# A minibinder for the archaeal large ribosomal subunit protein eL31

Target sequence: MDIEHIYTVPLGGAKAVPRWRRSKRAMEELKAFLSRNMKAPVDKIKIDNGLNEVIWARSNEKPPLQVRVKAVKFEDGGVEAEFAGDR

Starting binder sequence: QRVTVTAGRGRVAVTLVPDRPVTLRLFLEAEDGKRWRVELPIPNHQPPGEPTVVRIRFREAADALIRRVRVEVQ

Predicted starting complex, target first:
Amino acid sequence: MDIEHIYTVPLGGAKAVPRWRRSKRAMEELKAFLSRNMKAPVDKIKIDNGLNEVIWARSNEKPPLQVRVKAVKFEDGGVEAEFAGDR
Amino acid sequence: QRVTVTAGRGRVAVTLVPDRPVTLRLFLEAEDGKRWRVELPIPNHQPPGEPTVVRIRFREAADALIRRVRVEVQ
Repeated sequence: MDIEHIYTVPLGGAKAVPRWRRSKRAMEELKAFLSRNMKAPVDKIKIDNGLNEVIWARSNEKPPLQVRVKAVKFEDGGVEAEFAGDR
Repeated sequence: QRVTVTAGRGRVAVTLVPDRPVTLRLFLEAEDGKRWRVELPIPNHQPPGEPTVVRIRFREAADALIRRVRVEVQ
């Protein structure tokens, strides 16, 4: 049984760091959100390339303030997350 | 707590806007009368007012037409 969640993930906390670190911080916040909400360790969370591109699309300085994510938790406890902005 | 449920062949989708951590209990009935129970904790770390969508796929029962779903929120 695979369980899929669609979340809206707030990334606005990335503004708390210098501009050149904001997209990296947004990625860290995304992984922390998924770890908390899906009860999975961060090292078992895989971010799809498309979702990574959404967060980095403009530059290191302008991650989106939030992102809509489809995350699937598998029976082995692994998580894969992708961009769900079309939905 | 308002919950929207859709069901289909081998799958169920639940949409809710939780204001606290909840546990969903789903009672599923297939067209042939077989029944399942699924329990899902929803910790609710999204911003307030954001909908959560949960989709469940039953790989071993992918052809089972689920015709009735009862949802309890705890």

All structures here are computer models, and every effect on binding is predicted from their interfaces rather than measured.

## Strand 5 and its neighboring loops

The first variant changes the binder's Glu50 to Asp and Arg59 to Met, and is predicted to bind worse than the starting design, which serves as the template. In the template, Glu50 lies against the target's Thr8 and hydrogen bonds to it, while Arg59 forms a salt bridge with the target's Asp2. Asp has less reach and Met has no charge, so either loop contact could suffer. The variant has no reliable pose to show which matters, and both mutations are dropped.

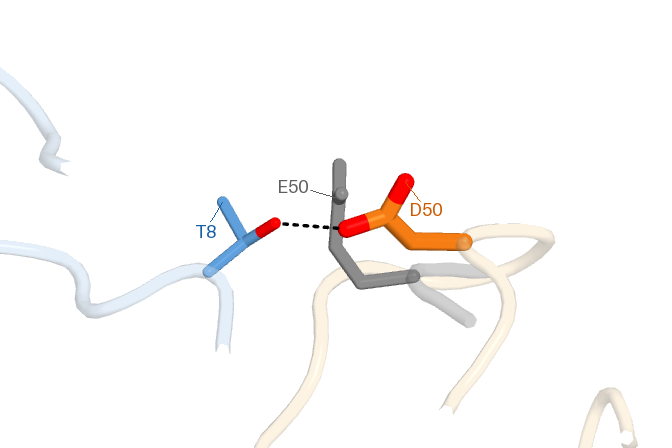
Glu50 to Asp near the target's Thr8, with the old side chain in gray, the new one in orange and target residues in blue. Only one of the repeated predictions is pictured each time, with dashes for its possible hydrogen bonds; a bond that most other predictions lack is treated as absent in the text.

Ile56 to Asp, in strand 5, is predicted to destabilize the complex. The template's Ile rests against the target's Met1, whereas the Asp variant cannot be placed with confidence. A carboxylate is probably a poor partner for the greasy methionine side chain, and Asp also favors strands less than Ile does. Ile56 stays.

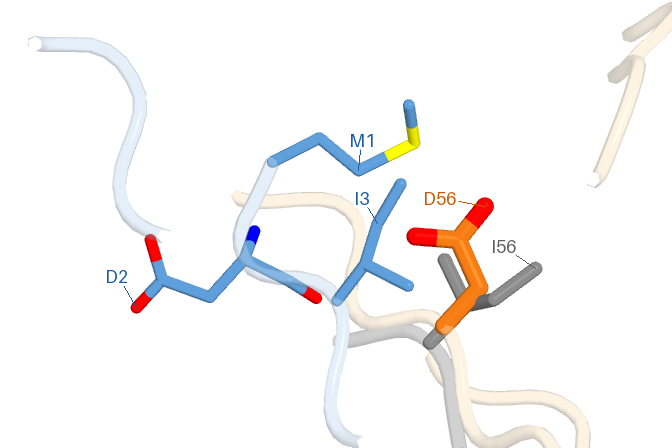
Ile56 to Asp near the target's Met1, Asp2 and Ile3, with the variant laid onto the template's pose.

With Val54 to Tyr, predicted affinity is lower. Val54 sits against the target's His5, between binder residues 53 and 55, whose backbones pair with the target's strand. The variant's binding mode is uncertain, but a large ring may be hard to fit where the strands run so close. The template keeps Val.

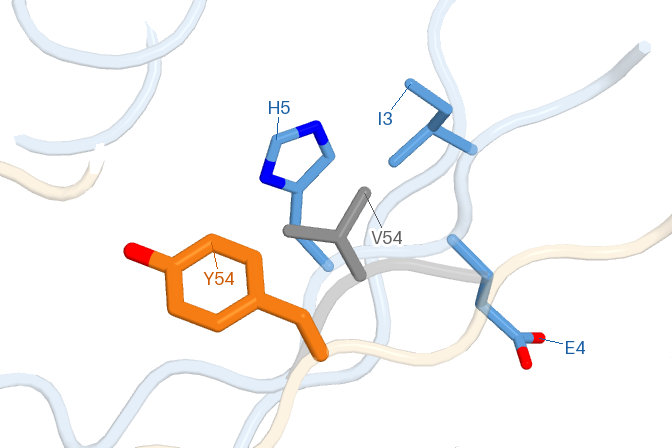
Val54 to Tyr beside the target's Ile3, Glu4 and His5.

Combining His45 to Leu, Val53 to Asp, Arg55 to His and Ile56 to Leu is expected to hurt, and the set is discarded. In the template, His45 leans on the target's helix at Phe33, Arg36 and Asn37. Val53, Arg55 and Ile56 meet the target's Ile6, Glu4 and Met1, respectively. No dependable pose emerges, though placing a charge beside Ile6 and giving up the salt bridge to Glu4 are both plausible costs.

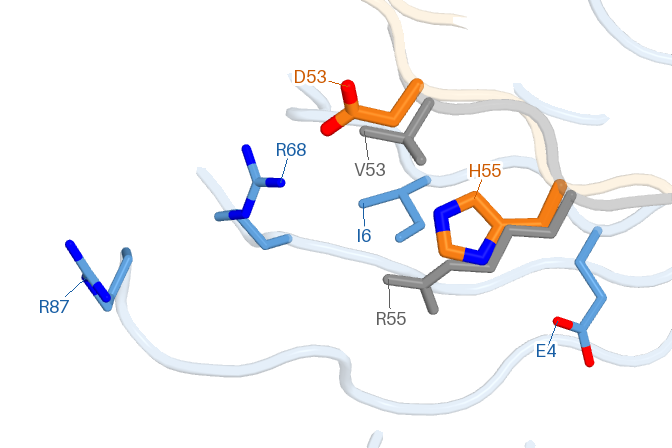
Arg55 to His and Val53 to Asp, with the target's Glu4, Ile6, Arg68 and Arg87.

His45 to Asp, Gln46 to Ala, Val53 to Thr and Arg55 to Tyr together are predicted to bind worse. The template's Gln46 touches the target's Tyr7 and hydrogen bonds to the backbone of Thr8, a bond the Ala side chain cannot make. Tyr55 cannot pair charges with the target's Glu4, and Thr53 offers Ile6 a more polar surface. With the pose unresolved, the loss cannot be traced to any one mutation, and the template stands.

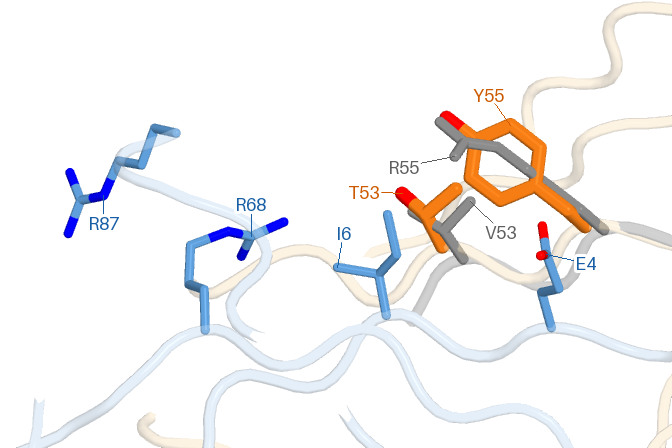
Arg55 to Tyr and Val53 to Thr, with the target's Glu4, Ile6, Arg68 and Arg87.

## The loop between strands 4 and 5

Gln46 to Ala on its own is predicted to stabilize the complex. Ala only grazes the target's Thr8, giving up Gln's hydrogen bond and its contact with Tyr7. The binder also loses the His45 contact with Arg36, the Pro47 contact with Pro10 and the Glu50 hydrogen bond to Thr8. In exchange, strand 4 engages: Pro41 meets the target's Asn37, Ile42 meets His5 and Pro43 meets Tyr7. The smaller side chain seems to let that strand settle against the target. This variant becomes the template.

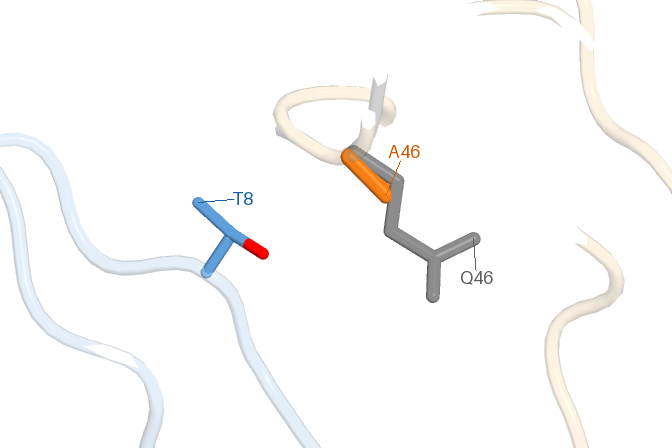
Gln46 to Ala near the target's Thr8, with the old binder laid onto the new pose.

Predicted affinity is higher with His45 to Asn, Thr52 to Ser and Glu60 to Asp, and all three are carried forward. His45 now spans the target's Thr8, Pro10 and Phe33, of which Asn keeps only Thr8. Thr52 merely brushes the target's His5, whereas Ser hydrogen bonds to it. Position 60 remains near the like charge of the target's Glu75. The new hydrogen bond may contribute, but the mutations are not tested separately.

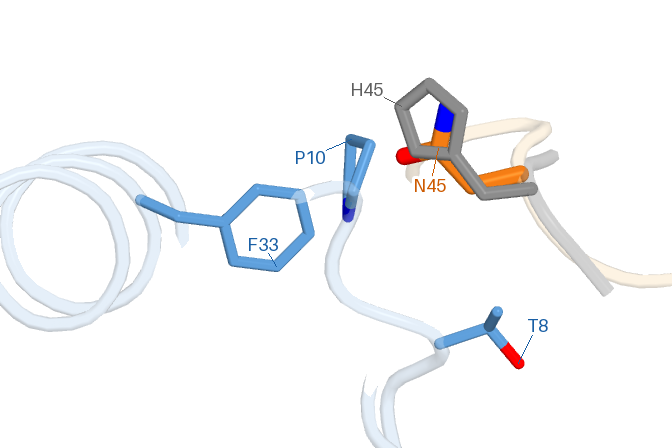
His45 to Asn, with the target's Thr8, Pro10 and Phe33.

## Strand 4 and strand 5

A variant with Leu40 to Phe, Pro43 to Ala, Arg55 to Phe and Arg59 to Asp is predicted to bind far worse, and is rejected. In the template, Leu40 has only light contact, but Pro43 nestles among the target's Tyr7, Phe33 and Asn37, and Ala would offer them less surface. The salt bridges from Arg55 to the target's Glu4 and from Arg59 to Asp2 become impossible, and Asp59 could repel Asp2. These explanations are inferred, since the model finds no convincing pose.

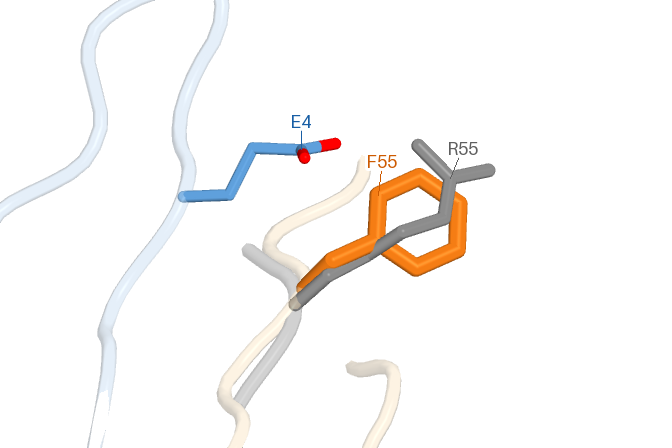
Arg55 to Phe near the target's Glu4, with the variant laid onto the template's pose.

Pro41 to Ser is expected to hurt. The proline ring lies against the target's Asn37 and Lys39, while Ser only skims these residues, His5 and Tyr7. The binder's Leu40 gains contact with Ile3, but Ile42 leaves His5 and Asn45 leaves Thr8. In this template the rigid ring appears to help seat strand 4, so it is retained.

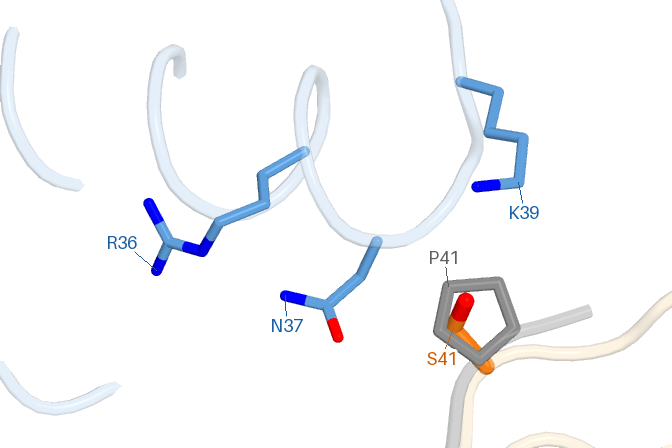
Pro41 to Ser, with the target's Arg36, Asn37 and Lys39.

Glu39 to Gln with Arg57 to Tyr leaves predicted affinity about the same. Glu39 hardly reaches the target's Lys39, while Gln makes a hydrogen bond to it involving the backbone. Tyr57 keeps the main-chain bond that Arg makes with the target's Asp2, an interaction that needs no particular side chain. Neither mutation is adopted.

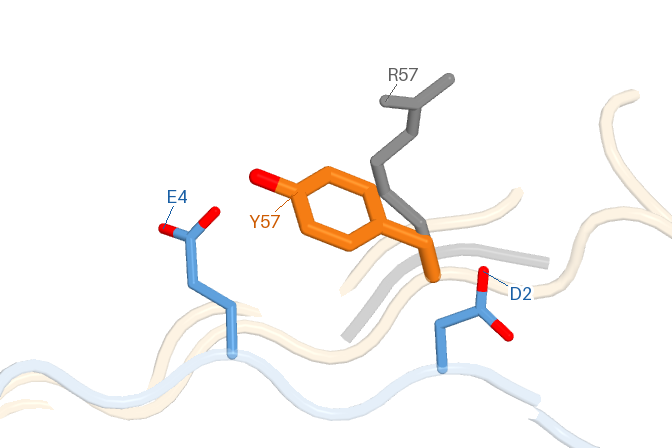
Arg57 to Tyr beside the target's Asp2 and Glu4.

Changing Ser52 to Val is predicted to destabilize the complex. Val still touches the target's His5 but has no hydroxyl to hydrogen bond with it. A small polar group seems to suit this spot better than a purely nonpolar one, and Ser52 remains.

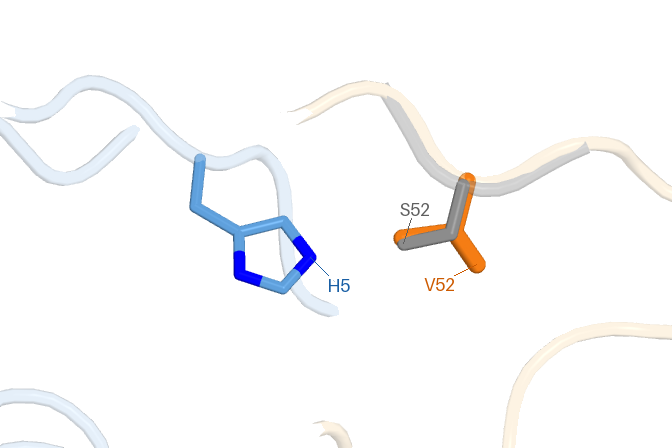
Ser52 to Val next to the target's His5.

Glu39 to Gln alone makes no appreciable difference to predicted binding. The glancing contact with the target's Lys39 again becomes a backbone hydrogen bond, without an evident benefit. This result also suggests that Tyr57 is roughly neutral in the earlier pair. The template is unchanged.

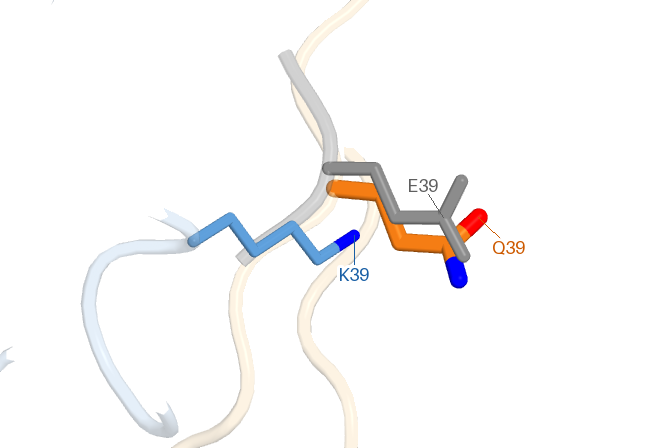
Glu39 to Gln next to the target's Lys39.

Pro41 to Asn, Pro43 to Gln, Val54 to Tyr and Ile56 to Tyr are together expected to hurt badly. The template's prolines cover the target's Tyr7, Phe33, Asn37 and Lys39, while Val54 and Ile56 meet His5 and Met1. The variant, which has no trustworthy pose, makes strand 4 more polar and strand 5 much bulkier. Tyr54 is already unfavorable alone in the starting design, though it need not explain the whole loss. None of these is kept.

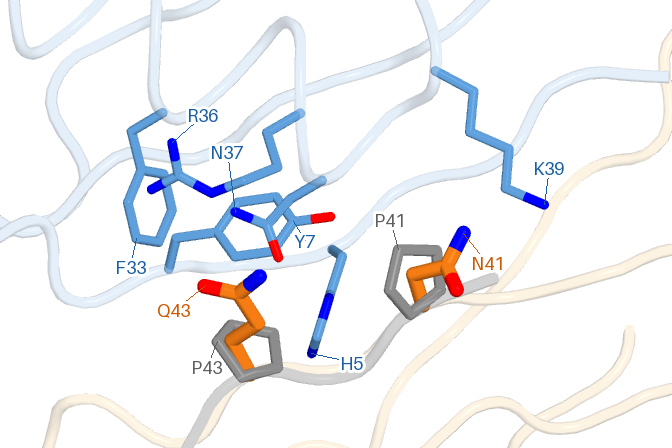
Pro43 to Gln and Pro41 to Asn near the target's His5, Tyr7, Phe33, Arg36, Asn37 and Lys39, with the variant laid onto the template's pose.

## Strand 5 along the target's N-terminal strand

Predicted affinity is far lower for Ser52 to Ala, Arg55 to Glu and Ile56 to Val. Ala cannot repeat Ser's hydrogen bond to the target's His5, and Val offers Met1 less surface than Ile does. Glu55 would turn the salt bridge with the target's Glu4 into a meeting of negative charges. That reversal is a likely contributor, although the modelled placement is too uncertain to confirm it. The variant is set aside.

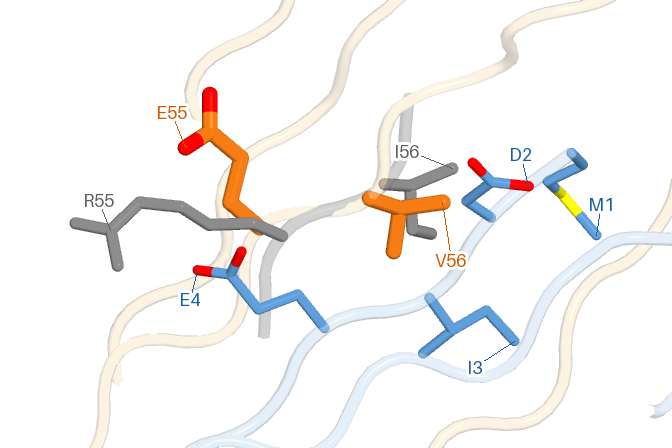
Arg55 to Glu and Ile56 to Val near the target's Met1, Asp2, Ile3 and Glu4, with the variant laid onto the template's pose.

Glu50 to Asp, Arg55 to Ala and Phe58 to Leu are predicted to destabilize the complex severely, so the template holds. There, Glu50 forms a salt bridge with the target's Arg68, Arg55 forms one with Glu4, and Phe58 rests on Met1. Each replacement is smaller, and Ala also removes a charge. No well-defined pose results, perhaps because support weakens at both ends and the middle of the strand.

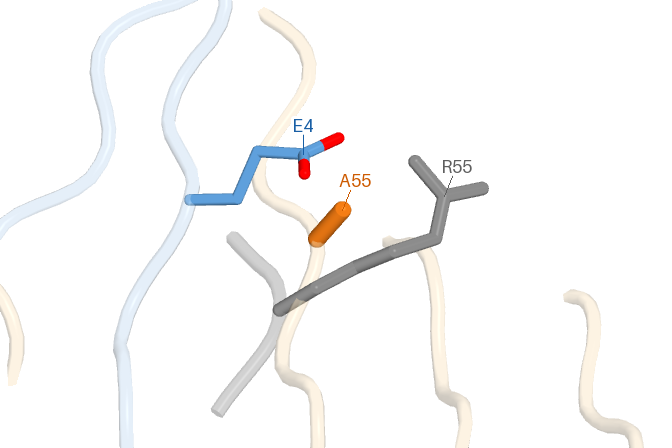
Arg55 to Ala next to the target's Glu4.

Val54 to Ile with Arg55 to Lys is predicted to bind better, and this variant becomes the template. Ile keeps the contact with the target's His5, adding a little bulk while retaining the branched shape that favors strands. Lys preserves the positive charge and the backbone bond to the target's Glu4, but lies against that residue without a salt bridge. The binder's Ser52 also loses its hydrogen bond to His5. The contacts do not clearly explain the gain.

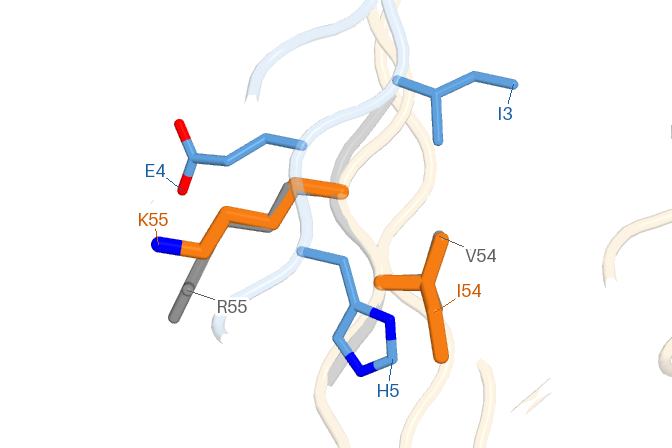
Arg55 to Lys and Val54 to Ile, with the target's Ile3, Glu4 and His5.

## Strand 4, its flanking loops and strand 5

Leu40 to Tyr, Lys55 to Ile and Ile56 to Trp are predicted to bind much worse, and are not carried forward. Where Leu makes only faint contact, Tyr40 presses on the target's Ile3 and His5 and hydrogen bonds to His5 and Tyr7. Trp56 reaches Ile3 as well as Met1, and Ile55 keeps the contacts with Glu4 but is uncharged. The binder's Pro47 and Glu50 gain contact with Thr8, and Val53 pairs with Ile6. However, the binder's Glu39 loses a backbone bond to the target's Lys39, and Pro41 leaves Asn37 and Lys39. The large rings may push strand 4 away, or the missing charge may be the greater cost.

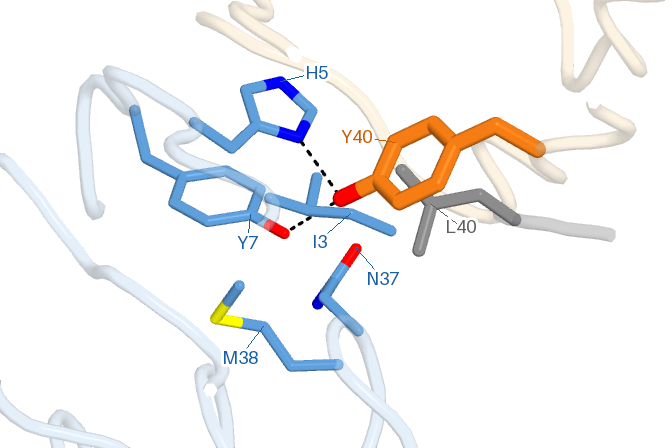
Leu40 to Tyr, with the target's Ile3, His5, Tyr7, Asn37 and Met38.

Asn45 to Asp, Ile54 to Val and Arg68 to Leu lower predicted affinity sharply. Position 45 moves from the target's Thr8 and Pro10 to Phe33 and a salt bridge with Arg36. Val54 still meets the target's His5, and the binder's position 68 has no persistent contact with either side chain. Leu40 gains the target's Ile3, but the binder's Glu39, Pro41 and Ile42 lose their holds on Lys39, Asn37 and His5. The new salt bridge may come at the expense of this stretch, though no mutation is isolated. The template is retained.

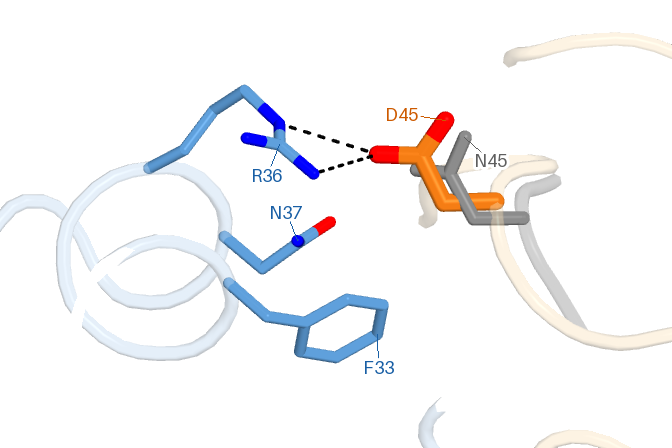
Asn45 to Asp near the target's Phe33, Arg36 and Asn37, with the old binder laid onto the new pose.

Val38 to Ala, Glu39 to Pro, Pro41 to Ser and Lys55 to Arg are expected to help, and all are kept. The pose shifts, with position 38 releasing the target's Met1 and position 39 releasing Lys39. Ser41 trades proline's contacts for a backbone hydrogen bond to the target's Lys39, and Arg55 restores the salt bridge with Glu4. The binder's Leu40 now meets Met1, Ile42 moves from His5 to Ile3, and Pro43 leaves Tyr7 and Phe33 for Lys39. Ser41 is unfavorable alone in an earlier template, so its effect may depend on its neighbors, or the other mutations may outweigh it.

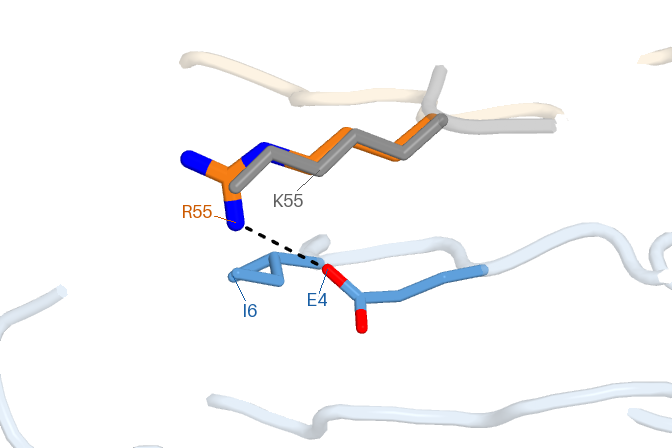
Lys55 to Arg, with the target's Glu4 and Ile6.

## The complex as a whole

This last variant is the best overall, with a confidently modelled interface and a predicted affinity far higher than that of the starting design. It carries Ala38, Pro39, Ser41, Asn45, Ala46, Ser52, Ile54 and Asp60, with Arg55 back as it began.

Final binder sequence: QRVTVTAGRGRVAVTLVPDRPVTLRLFLEAEDGKRWRAPLSIPNNAPPGEPSVIRIRFRDAADALIRRVRVEVQ

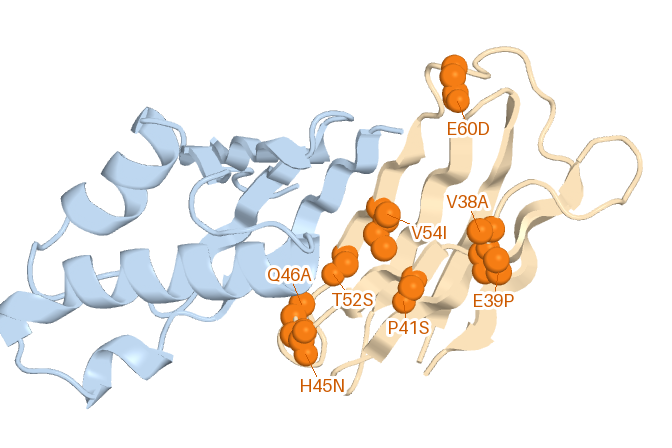
The whole final complex, with the target in pale blue, the binder in pale orange and side chains that differ from the start as orange spheres.

The predictions favor a binder that pairs with the target's N-terminal strand, here through backbone bonds from Val53, Arg55 and Arg57 to Ile6, Glu4 and Asp2. They favor positive side chains at binder positions 55 and 59, opposite the target's Glu4 and Asp2. Every variant without Arg or Lys at 55 is predicted to bind worse, although each carries other mutations too. The target's Met1, Ile3 and His5 suit nonpolar partners, supplied by Leu40, Ile42, Ile54, Ile56 and Phe58.

Beyond the strand, the favored design places Ser41 and Pro43 against the target's Lys39, and a neutral, polar Asn45 against Arg36 and Asn37. Position 46 is small, while Pro47, Glu50 and Pro51 engage the target around Thr8, Pro10 and Arg68.

The single mutations argue against Asp at 56, Tyr at 54 and Val at 52. The combined ones add weaker warnings against acids at 45, 55 and 59 and large rings at 40 and 56. Added hydrogen bonds or salt bridges do not guarantee a predicted gain, particularly when strand 4 loses contact as they form.